# Design review: a minibinder for the ribonuclease P protein

## The starting design and how it sat

The target was the ribonuclease P protein component of a Deltaproteobacteria bacterium. All structures and binding effects described here were computed, not measured.

Target sequence: MNGVKHRRTYPKAVRIRRRSEFLALQRDGRRRHTSHFVVIRQPSAAAASRLGVTVSARIGNAVVRNQVKRLVREVFRNRRTDLVPASDVLVIAKPGASALTYAQAATELERVLEIVPDR

Starting binder, 87 residues: DEEVRAAFQAYMAAEQAIIERYPPSSDAGVEELGYVPEPDDYEDALIDAQEDKFEVLAEALPEERFAEERAIFYGMDYEQLVERYLQ

Predicted complex (target, then binder):
């Protein structure tokens, strides 16, 4: 669609930032597993979908963990408007996720999130 | 290509500075409860640094070249990125 040029499309409003929100989602949300992720989803109280990402210290150092977070955020940035209904999503990266390319991560996350392919 | 290299190098320097400013948290029970998120300021700083890089590239590159560079960035692990842009 128009506006595909890079812009800040990941505002704070679509970030799950508070520890209490992470814990509530882990407790109450629908949990599913993929080869490299645990994905927890719940209908959003807000009008827009939100993402929280967490990564185990076992995956690697801060640089490696940040790489995995960037990958998941990018999938969400591209697909968040395709989540129907709008949902709060927590992604927990498992060991091995640091080896994934964007295409591999997108395939796993899109499938588990039941995202309809973009036209 | 020089603009892409410069933007990536600036991003890596920014990421390193953020890591040094905000050491990673360690909490007991992370494995049991899933994983505890980093402090909000840390995550926001990292996201903003990445978005700044792509904002610079979006202004510097035609749309097709920007899309290509974005795909390359997300198609490589960190060591590959260092080799591509710092070597």
């Amino acid at each position: 669609m128009n506006g595909v040029k890079h812009r800040r499309t990941y505002p704070k409003a679509v970030r799950i930032r508070r520890r209490s929100e992470f814990l509530a989602l882990q407790r109450d949300g629908r949990r599913r597993h993929t080869s490299h992720f645990v994905v927890i989803r719940q209908p959003s109280a807000a009008a827009a979908s939100r993402l929280g990402v967490t990564v185990s210290a076992r995956i690697g150092n801060a640089v490696v963990r940040n790489q995995v977070k960037r990958l998941v955020r990018e999938v969400f940035r591209n697909r968040r408007t395709d989540l129907v209904p709008a949902s709060d999503v927590l992604v927990i990266a498992k060991p091995g996720a640091s080896a994934l390319t964007y295409a591999q991560a997108a395939t796993e996350l899109e499938r588990v999130l039941e995202i309809v392919p973009d036209r | 290509d020089e603009e892409v290299r410069a933007a990536f190098q600036a991003y890596m320097a920014a990421e390193q500075a953020i890591i040094e400013r905000y050491p990673p948290s360690s909490d007991a029970g992370v494995e049991e409860l899933g994983y505890v998120p980093e402090p909000d300021d840390y995550e926001d700083a990292l996201i903003d640094a990445q978005e700044d890089k792509f904002e610079v590239l979006a202004e510097a590159l035609p749309e097709e070249r920007f899309a290509e560079e974005r795909a390359i960035f997300y198609g490589m692990d960190y060591e590959q990125l260092v080799e591509r842009y710092l070597q």

The binder presented acidic side chains to an arginine-rich surface. On its helix 2, Glu43 paired with target Lys69 and Arg73, and Asp44 with target Arg15 and Arg17, while Leu46 and Ile47 supplied nonpolar packing. Helices 1 and 3 both met target Arg70, and helix 4 reached target Val63 and Gln67. Each step modified the best design so far, called the incumbent.

## Helix 2 and the approach to helix 4

Step 1 put tyrosine in place of Asp40 in helix 2 and phenylalanine in place of Tyr78 in helix 4. Against the incumbent, the variant ranked far lower for predicted binding. Asp40 had grazed target Arg17 and Arg18, while Tyr78 had rested on target Val63 and made a backbone hydrogen bond with Gln67. No reliable pose emerged, so the lost charge and lost hydroxyl both remained suspects.

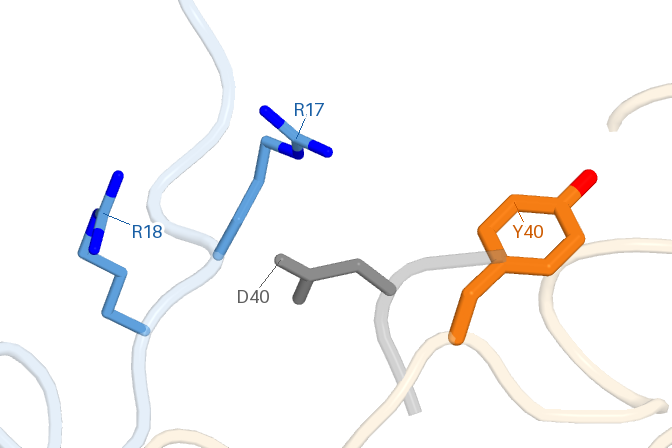
Tyrosine in place of Asp40, overlaid on the earlier pose, with the old side chain gray, the new one orange, and target Arg17 and Arg18 blue. The close-ups each come from a single predicted structure, whose polar contacts are dashed; the discussion ignores those that don't recur across predictions.

Step 2 put glutamate in place of both Gln50 and Phe54 in helix 2. Carrying these, the binder was predicted to attach more firmly, and it became the incumbent. Glu50 kept the packing against target Arg70 and added salt bridges to Arg73 and Arg77. Position 54 went from no stable contact to brushing target Arg7. Charge pairing at position 50 seemed the likelier cause, though neither replacement was tested alone.

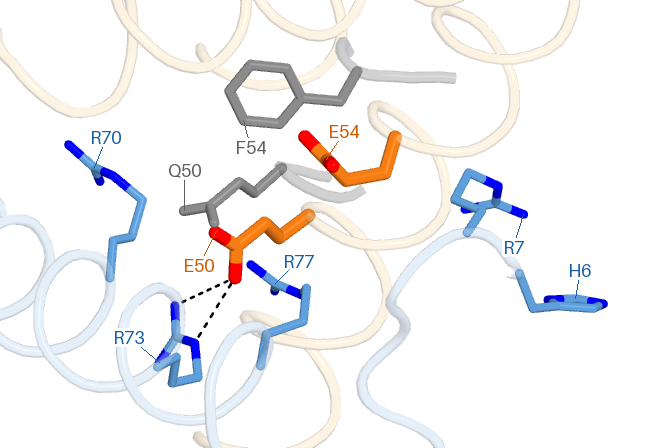
Glutamate in place of Gln50 and Phe54, with target Arg7, Arg70, Arg73 and Arg77.

Step 3 put aspartate in place of Glu55 in helix 2 and proline in place of Asp77 in the loop before helix 4. Predicted affinity turned out higher, and both were carried forward. Asp55 turned a glancing contact with target Arg7 into a salt bridge. Whereas Asp77 had skimmed target Gln67, Pro77 lay against target Ala99 and Leu100, a nonpolar patch suited to its ring. The pose also shifted, adding a backbone hydrogen bond between binder Gly75 and target Tyr102, so the gain had several possible sources.

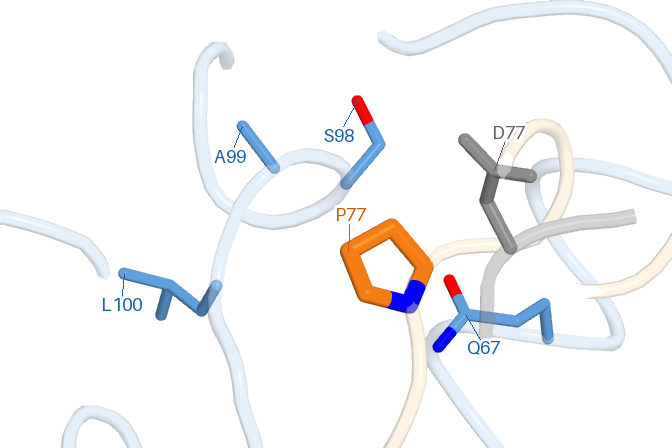
Proline in place of Asp77, with target Gln67, Ser98, Ala99 and Leu100.

Step 4 put proline in place of Tyr74 in helix 3 and serine in place of Pro77. With these, modelled binding weakened sharply. Tyr74 had leaned on target Arg70 and Glu74, and Pro77 on target Ala99 and Leu100. The variant could not be placed reliably, and either loss of packing might have contributed.

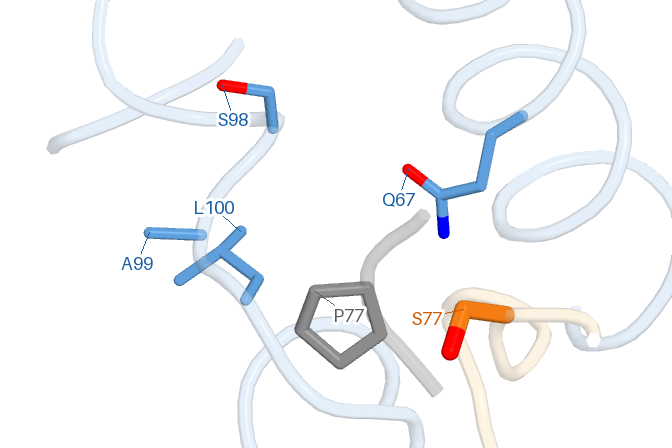
Serine in place of Pro77, overlaid on the earlier pose beside target Ala99 and Leu100.

Step 5 put tyrosine in place of loop residue Ser25 and methionine in place of Ile47 in helix 2. This yielded a looser predicted binder, which was set aside. Position 25 made no lasting contact in either form. Met47 kept isoleucine's contacts with target Tyr10 and Arg73 but lost Arg15, suggesting that the branched side chain fitted better.

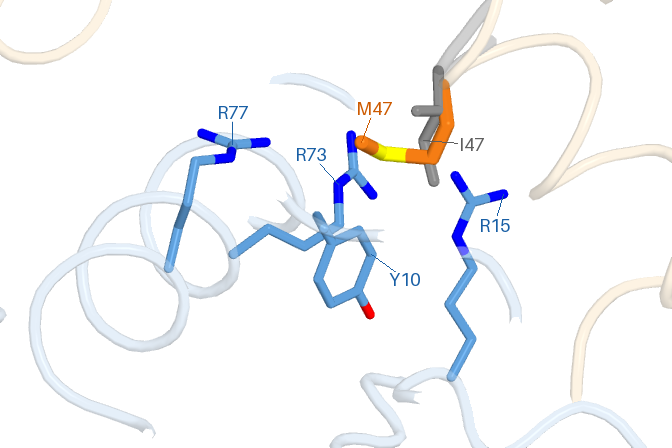
Methionine in place of Ile47, with target Tyr10, Arg15 and Arg73.

Step 6 put tyrosine in place of Met76, in the loop after helix 3. The variant ranked above the incumbent for predicted binding and succeeded it. Both residues made the same backbone hydrogen bond with target Gln67, so local contacts did not explain the gain. The effect may have been indirect: target Arg70 gained a salt bridge to binder Glu50 and a backbone hydrogen bond with binder Phe73, while losing its bridge to binder Glu15.

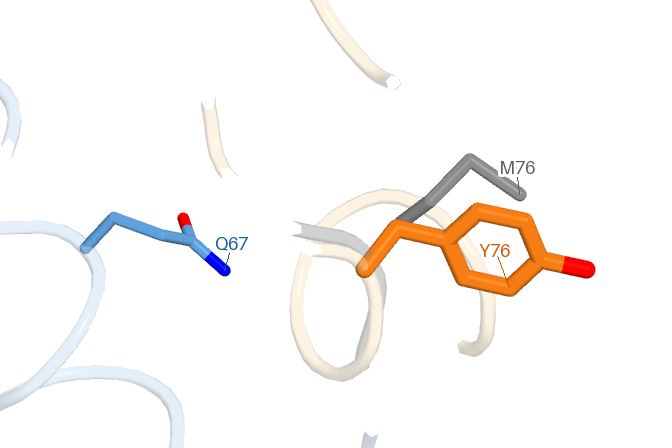
Tyrosine in place of Met76, with target Gln67.

## Around the target's central helix

Step 7 put glutamine in place of Glu38, in the loop before helix 2, and proline in place of Leu81 in helix 4. Carrying these, the binder was expected to attach less firmly, and neither was kept. Glu38 had formed salt bridges with target Arg65 and Lys69, whereas neutral Gln38 only brushed Lys69. Pro81 lost leucine's faint contacts with target Gln67 and Arg70 and may also have disturbed helix 4.

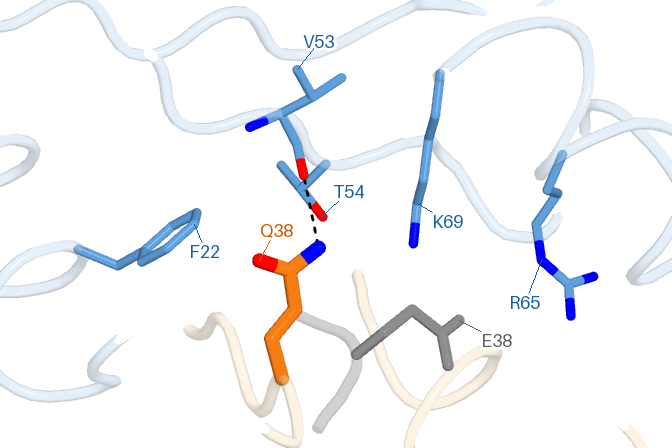
Glutamine in place of Glu38, with target Arg65 and Lys69.

Step 8 put isoleucine in place of Glu15 in helix 1 and serine in place of loop residue Val36. Computed affinity came out far lower. Glu15 had lain against target Val63 and hydrogen-bonded to Asn66, a bond that isoleucine's side chain cannot make. Ser36 lost a marginal contact with target Thr54. The pose shifted and binder Tyr42 also left target Asn66, pointing to that polar network as a likely source of the damage.

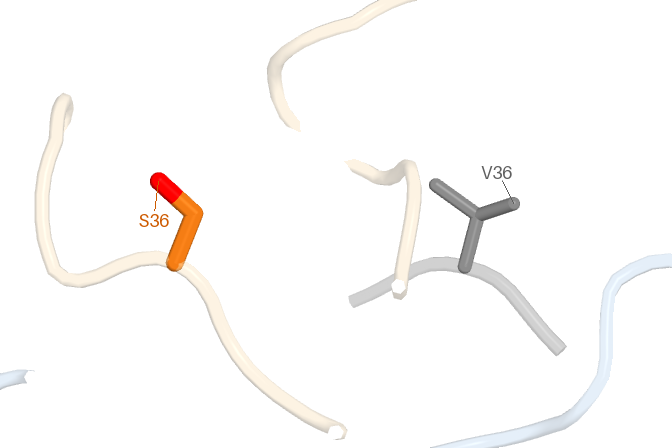
Serine in place of Val36, with the old binder overlaid on the new pose and no target residue near enough to draw.

Step 9 put proline in place of Tyr74 alone. With it, predicted binding weakened greatly, and no dependable pose remained. Proline removed the aromatic ring that had met target Arg70 and Glu74 and, lacking a backbone amide hydrogen, may have distorted helix 3. This replacement could thus account for step 4, leaving the effect of Ser77 unknown.

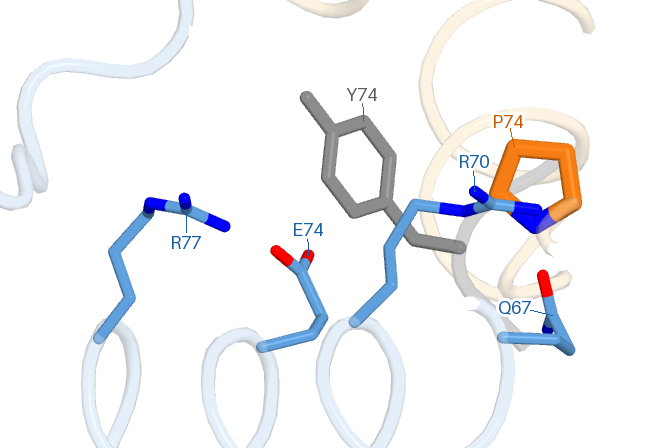
Proline in place of Tyr74, overlaid on the earlier pose beside target Arg70 and Glu74.

Step 10, alanine in place of Asp55 in helix 2, yielded a predicted binder about equivalent to the incumbent, which stayed. Asp55 no longer held a stable target contact by then, and alanine made none. Its earlier salt bridge therefore appeared dispensable.

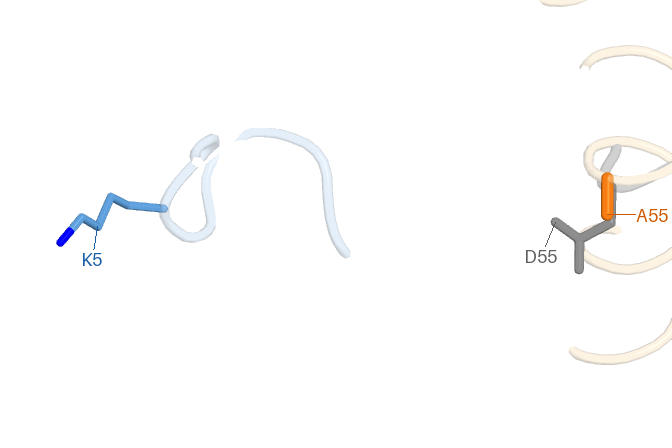
Alanine in place of Asp55, with target Lys5.

Step 11 put aspartate in place of Leu46 and glutamine in place of Ala58, both in helix 2. The variant ranked far below the incumbent for predicted binding and had no trustworthy pose. Leu46 had sat against target Asn66, while Ala58 had no regular partner. Forcing a charge into a packed position was the more plausible cause, even against so basic a target.

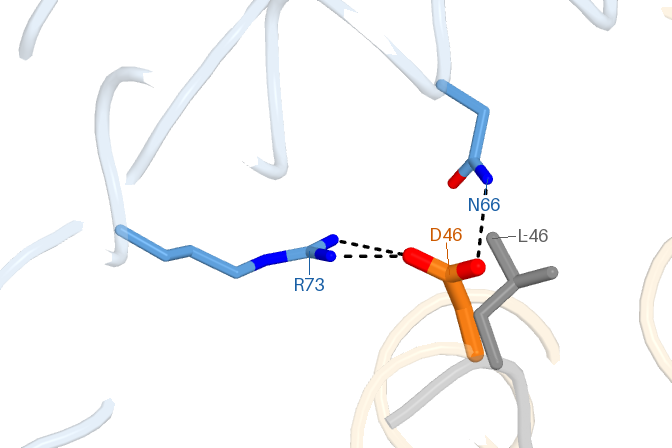
Aspartate in place of Leu46, with target Asn66 and Arg73.

Step 12 put valine in place of both Ile19 in helix 1 and loop residue Pro77. Carrying these, the binder was predicted to attach far less firmly. Ile19 had reached target Ala62, and Pro77 had covered target Ala99, Leu100 and Thr101. Shorter reach or a less rigid loop might explain the loss, but there was no credible pose to inspect.

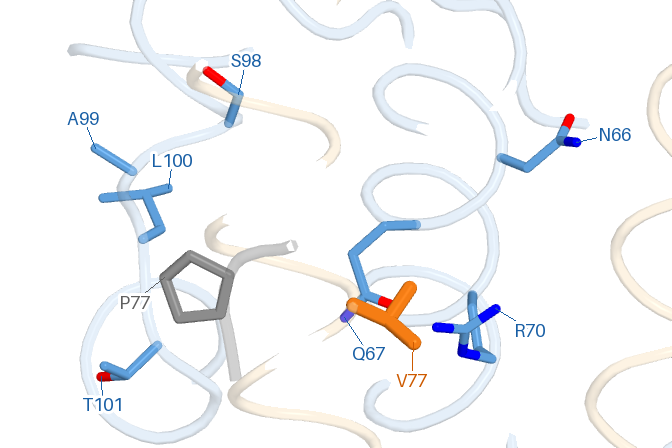
Valine in place of Pro77, overlaid on the earlier pose beside target Ala99, Leu100 and Thr101.

## The long loop and the flank of helix 3

Step 13 put phenylalanine in place of Tyr35, in the long loop between helices 1 and 2. Predicted affinity was essentially unchanged, and tyrosine stayed. The ring kept target Ile92 while trading Val55 and Ser56 for Thr54, suggesting that the hydroxyl mattered little.

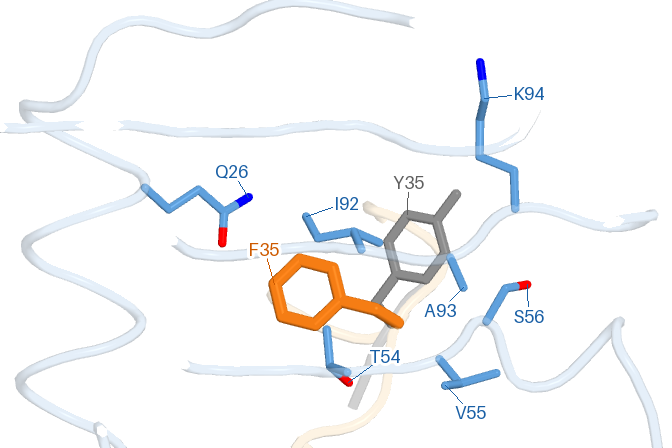
Phenylalanine in place of Tyr35, with target Thr54, Val55, Ser56 and Ile92.

Step 14 put asparagine in place of Val30 in the same loop. Modelled binding held about steady, and the incumbent stood. Neither residue engaged the target consistently, which probably explained the tolerance.

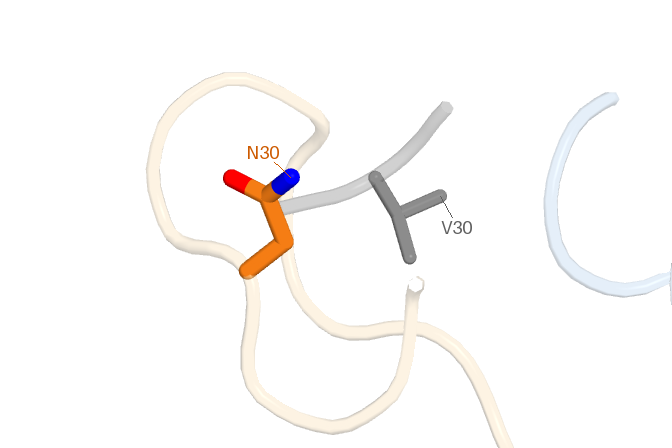
Asparagine in place of Val30, with the old binder overlaid on the new pose and no target residue within drawing range.

Step 15 put glutamate in place of Leu61, in the loop before helix 3, and isoleucine in place of binder Arg70, within that helix. This yielded a much looser predicted binder with no reliable pose. Binder Arg70 had paired with target Glu74, despite lying near the like charge of target Arg77. Losing that bridge may have hurt, although Leu61, with no stable target contact, could have supported the binder's fold.

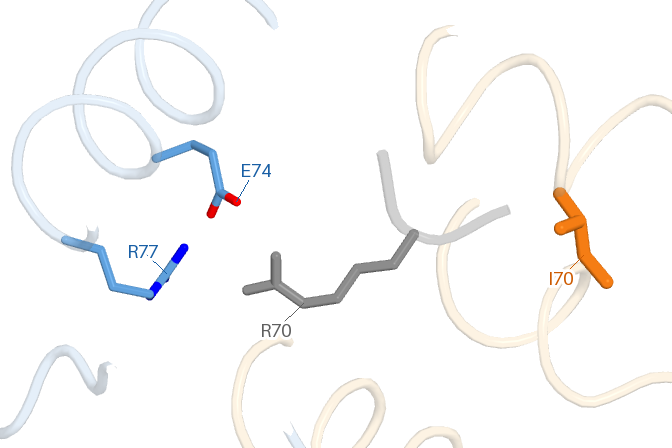
Isoleucine in place of binder Arg70, overlaid on the earlier pose beside target Glu74 and Arg77.

Step 16 put glutamate in place of Pro37 in the long loop. The variant ranked about level with the incumbent for predicted binding and was not kept. A light touch on target Thr54 gave way to a salt bridge with target Arg19, perhaps offset by binder Asp40 losing its packing against target Arg17.

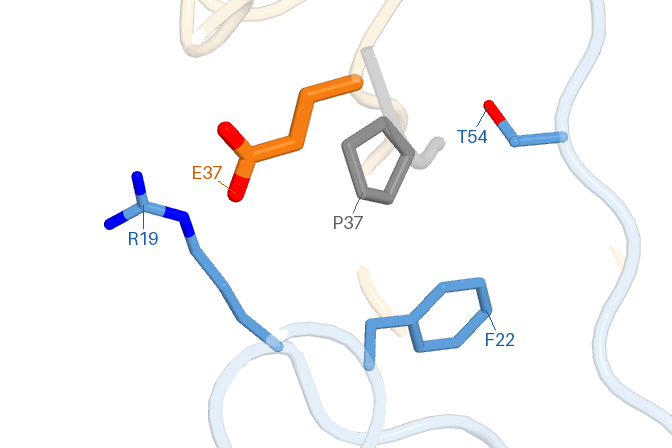
Glutamate in place of Pro37, with target Arg19, Phe22 and Thr54.

Step 17 put tyrosine in place of Leu33 in the long loop and phenylalanine in place of Glu63 in helix 3. Computed affinity turned out far lower, and the pose was uncertain. Leu33 had only grazed target Gln26 and Glu63 had no steady partner, so the contacts did not explain this result.

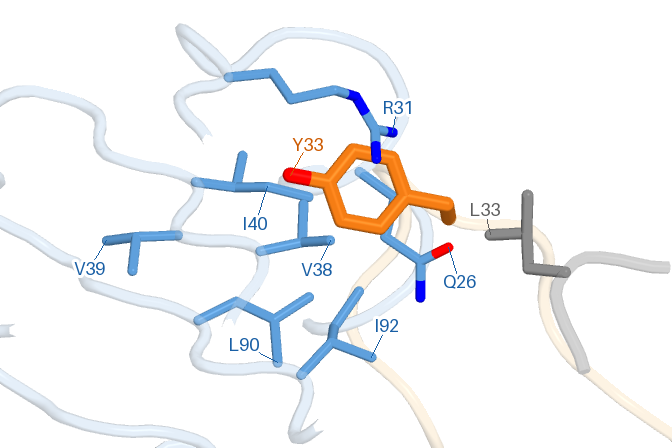
Tyrosine in place of Leu33, overlaid on the earlier pose near target Gln26, Arg31 and Ile92.

## What this target wants from a binder

The best design came from step 6 and ranked far above the start for predicted binding. It carried Glu50, Glu54, Asp55, Tyr76 and Pro77.

Final sequence: DEEVRAAFQAYMAAEQAIIERYPPSSDAGVEELGYVPEPDDYEDALIDAEEDKEDVLAEALPEERFAEERAIFYGYPYEQLVERYLQ

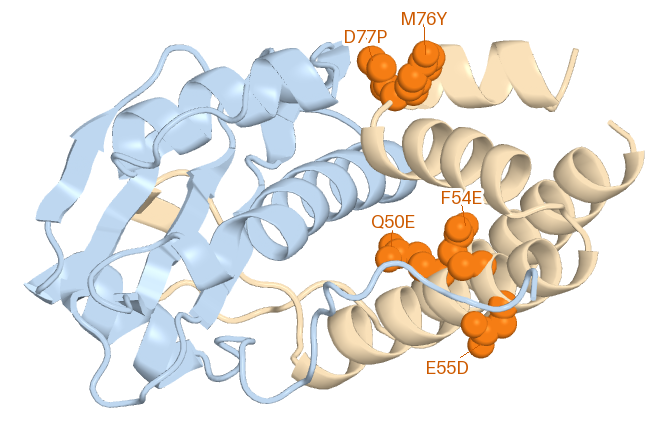
The final complex, with the target pale blue, the binder pale orange, and side chains that differ from the start as orange spheres.

The predictions favored acidic binder residues at 38, 43, 44 and 50, facing target Arg15, Arg17, Arg65, Lys69, Arg70 and Arg73, and hydrogen-bonding side chains at 15 and 42 for target Asn66. The preferred packing came from aliphatic residues at binder positions 19, 46 and 47, aromatic rings at 73 and 74, and proline at 77. Tyrosine outranked methionine at 76, either tested ring served at 35, and binder Arg70 complemented target Glu74.

The predictions disfavored proline at binder position 74. Paired replacements, which were weaker evidence, also argued against removing charge at 15, 38, 40 or 70, adding it at 46, or changing the packing at 19, 47 or 77. An extra salt bridge from position 37 brought no predicted gain, so the placement of charge appeared to matter more than its amount.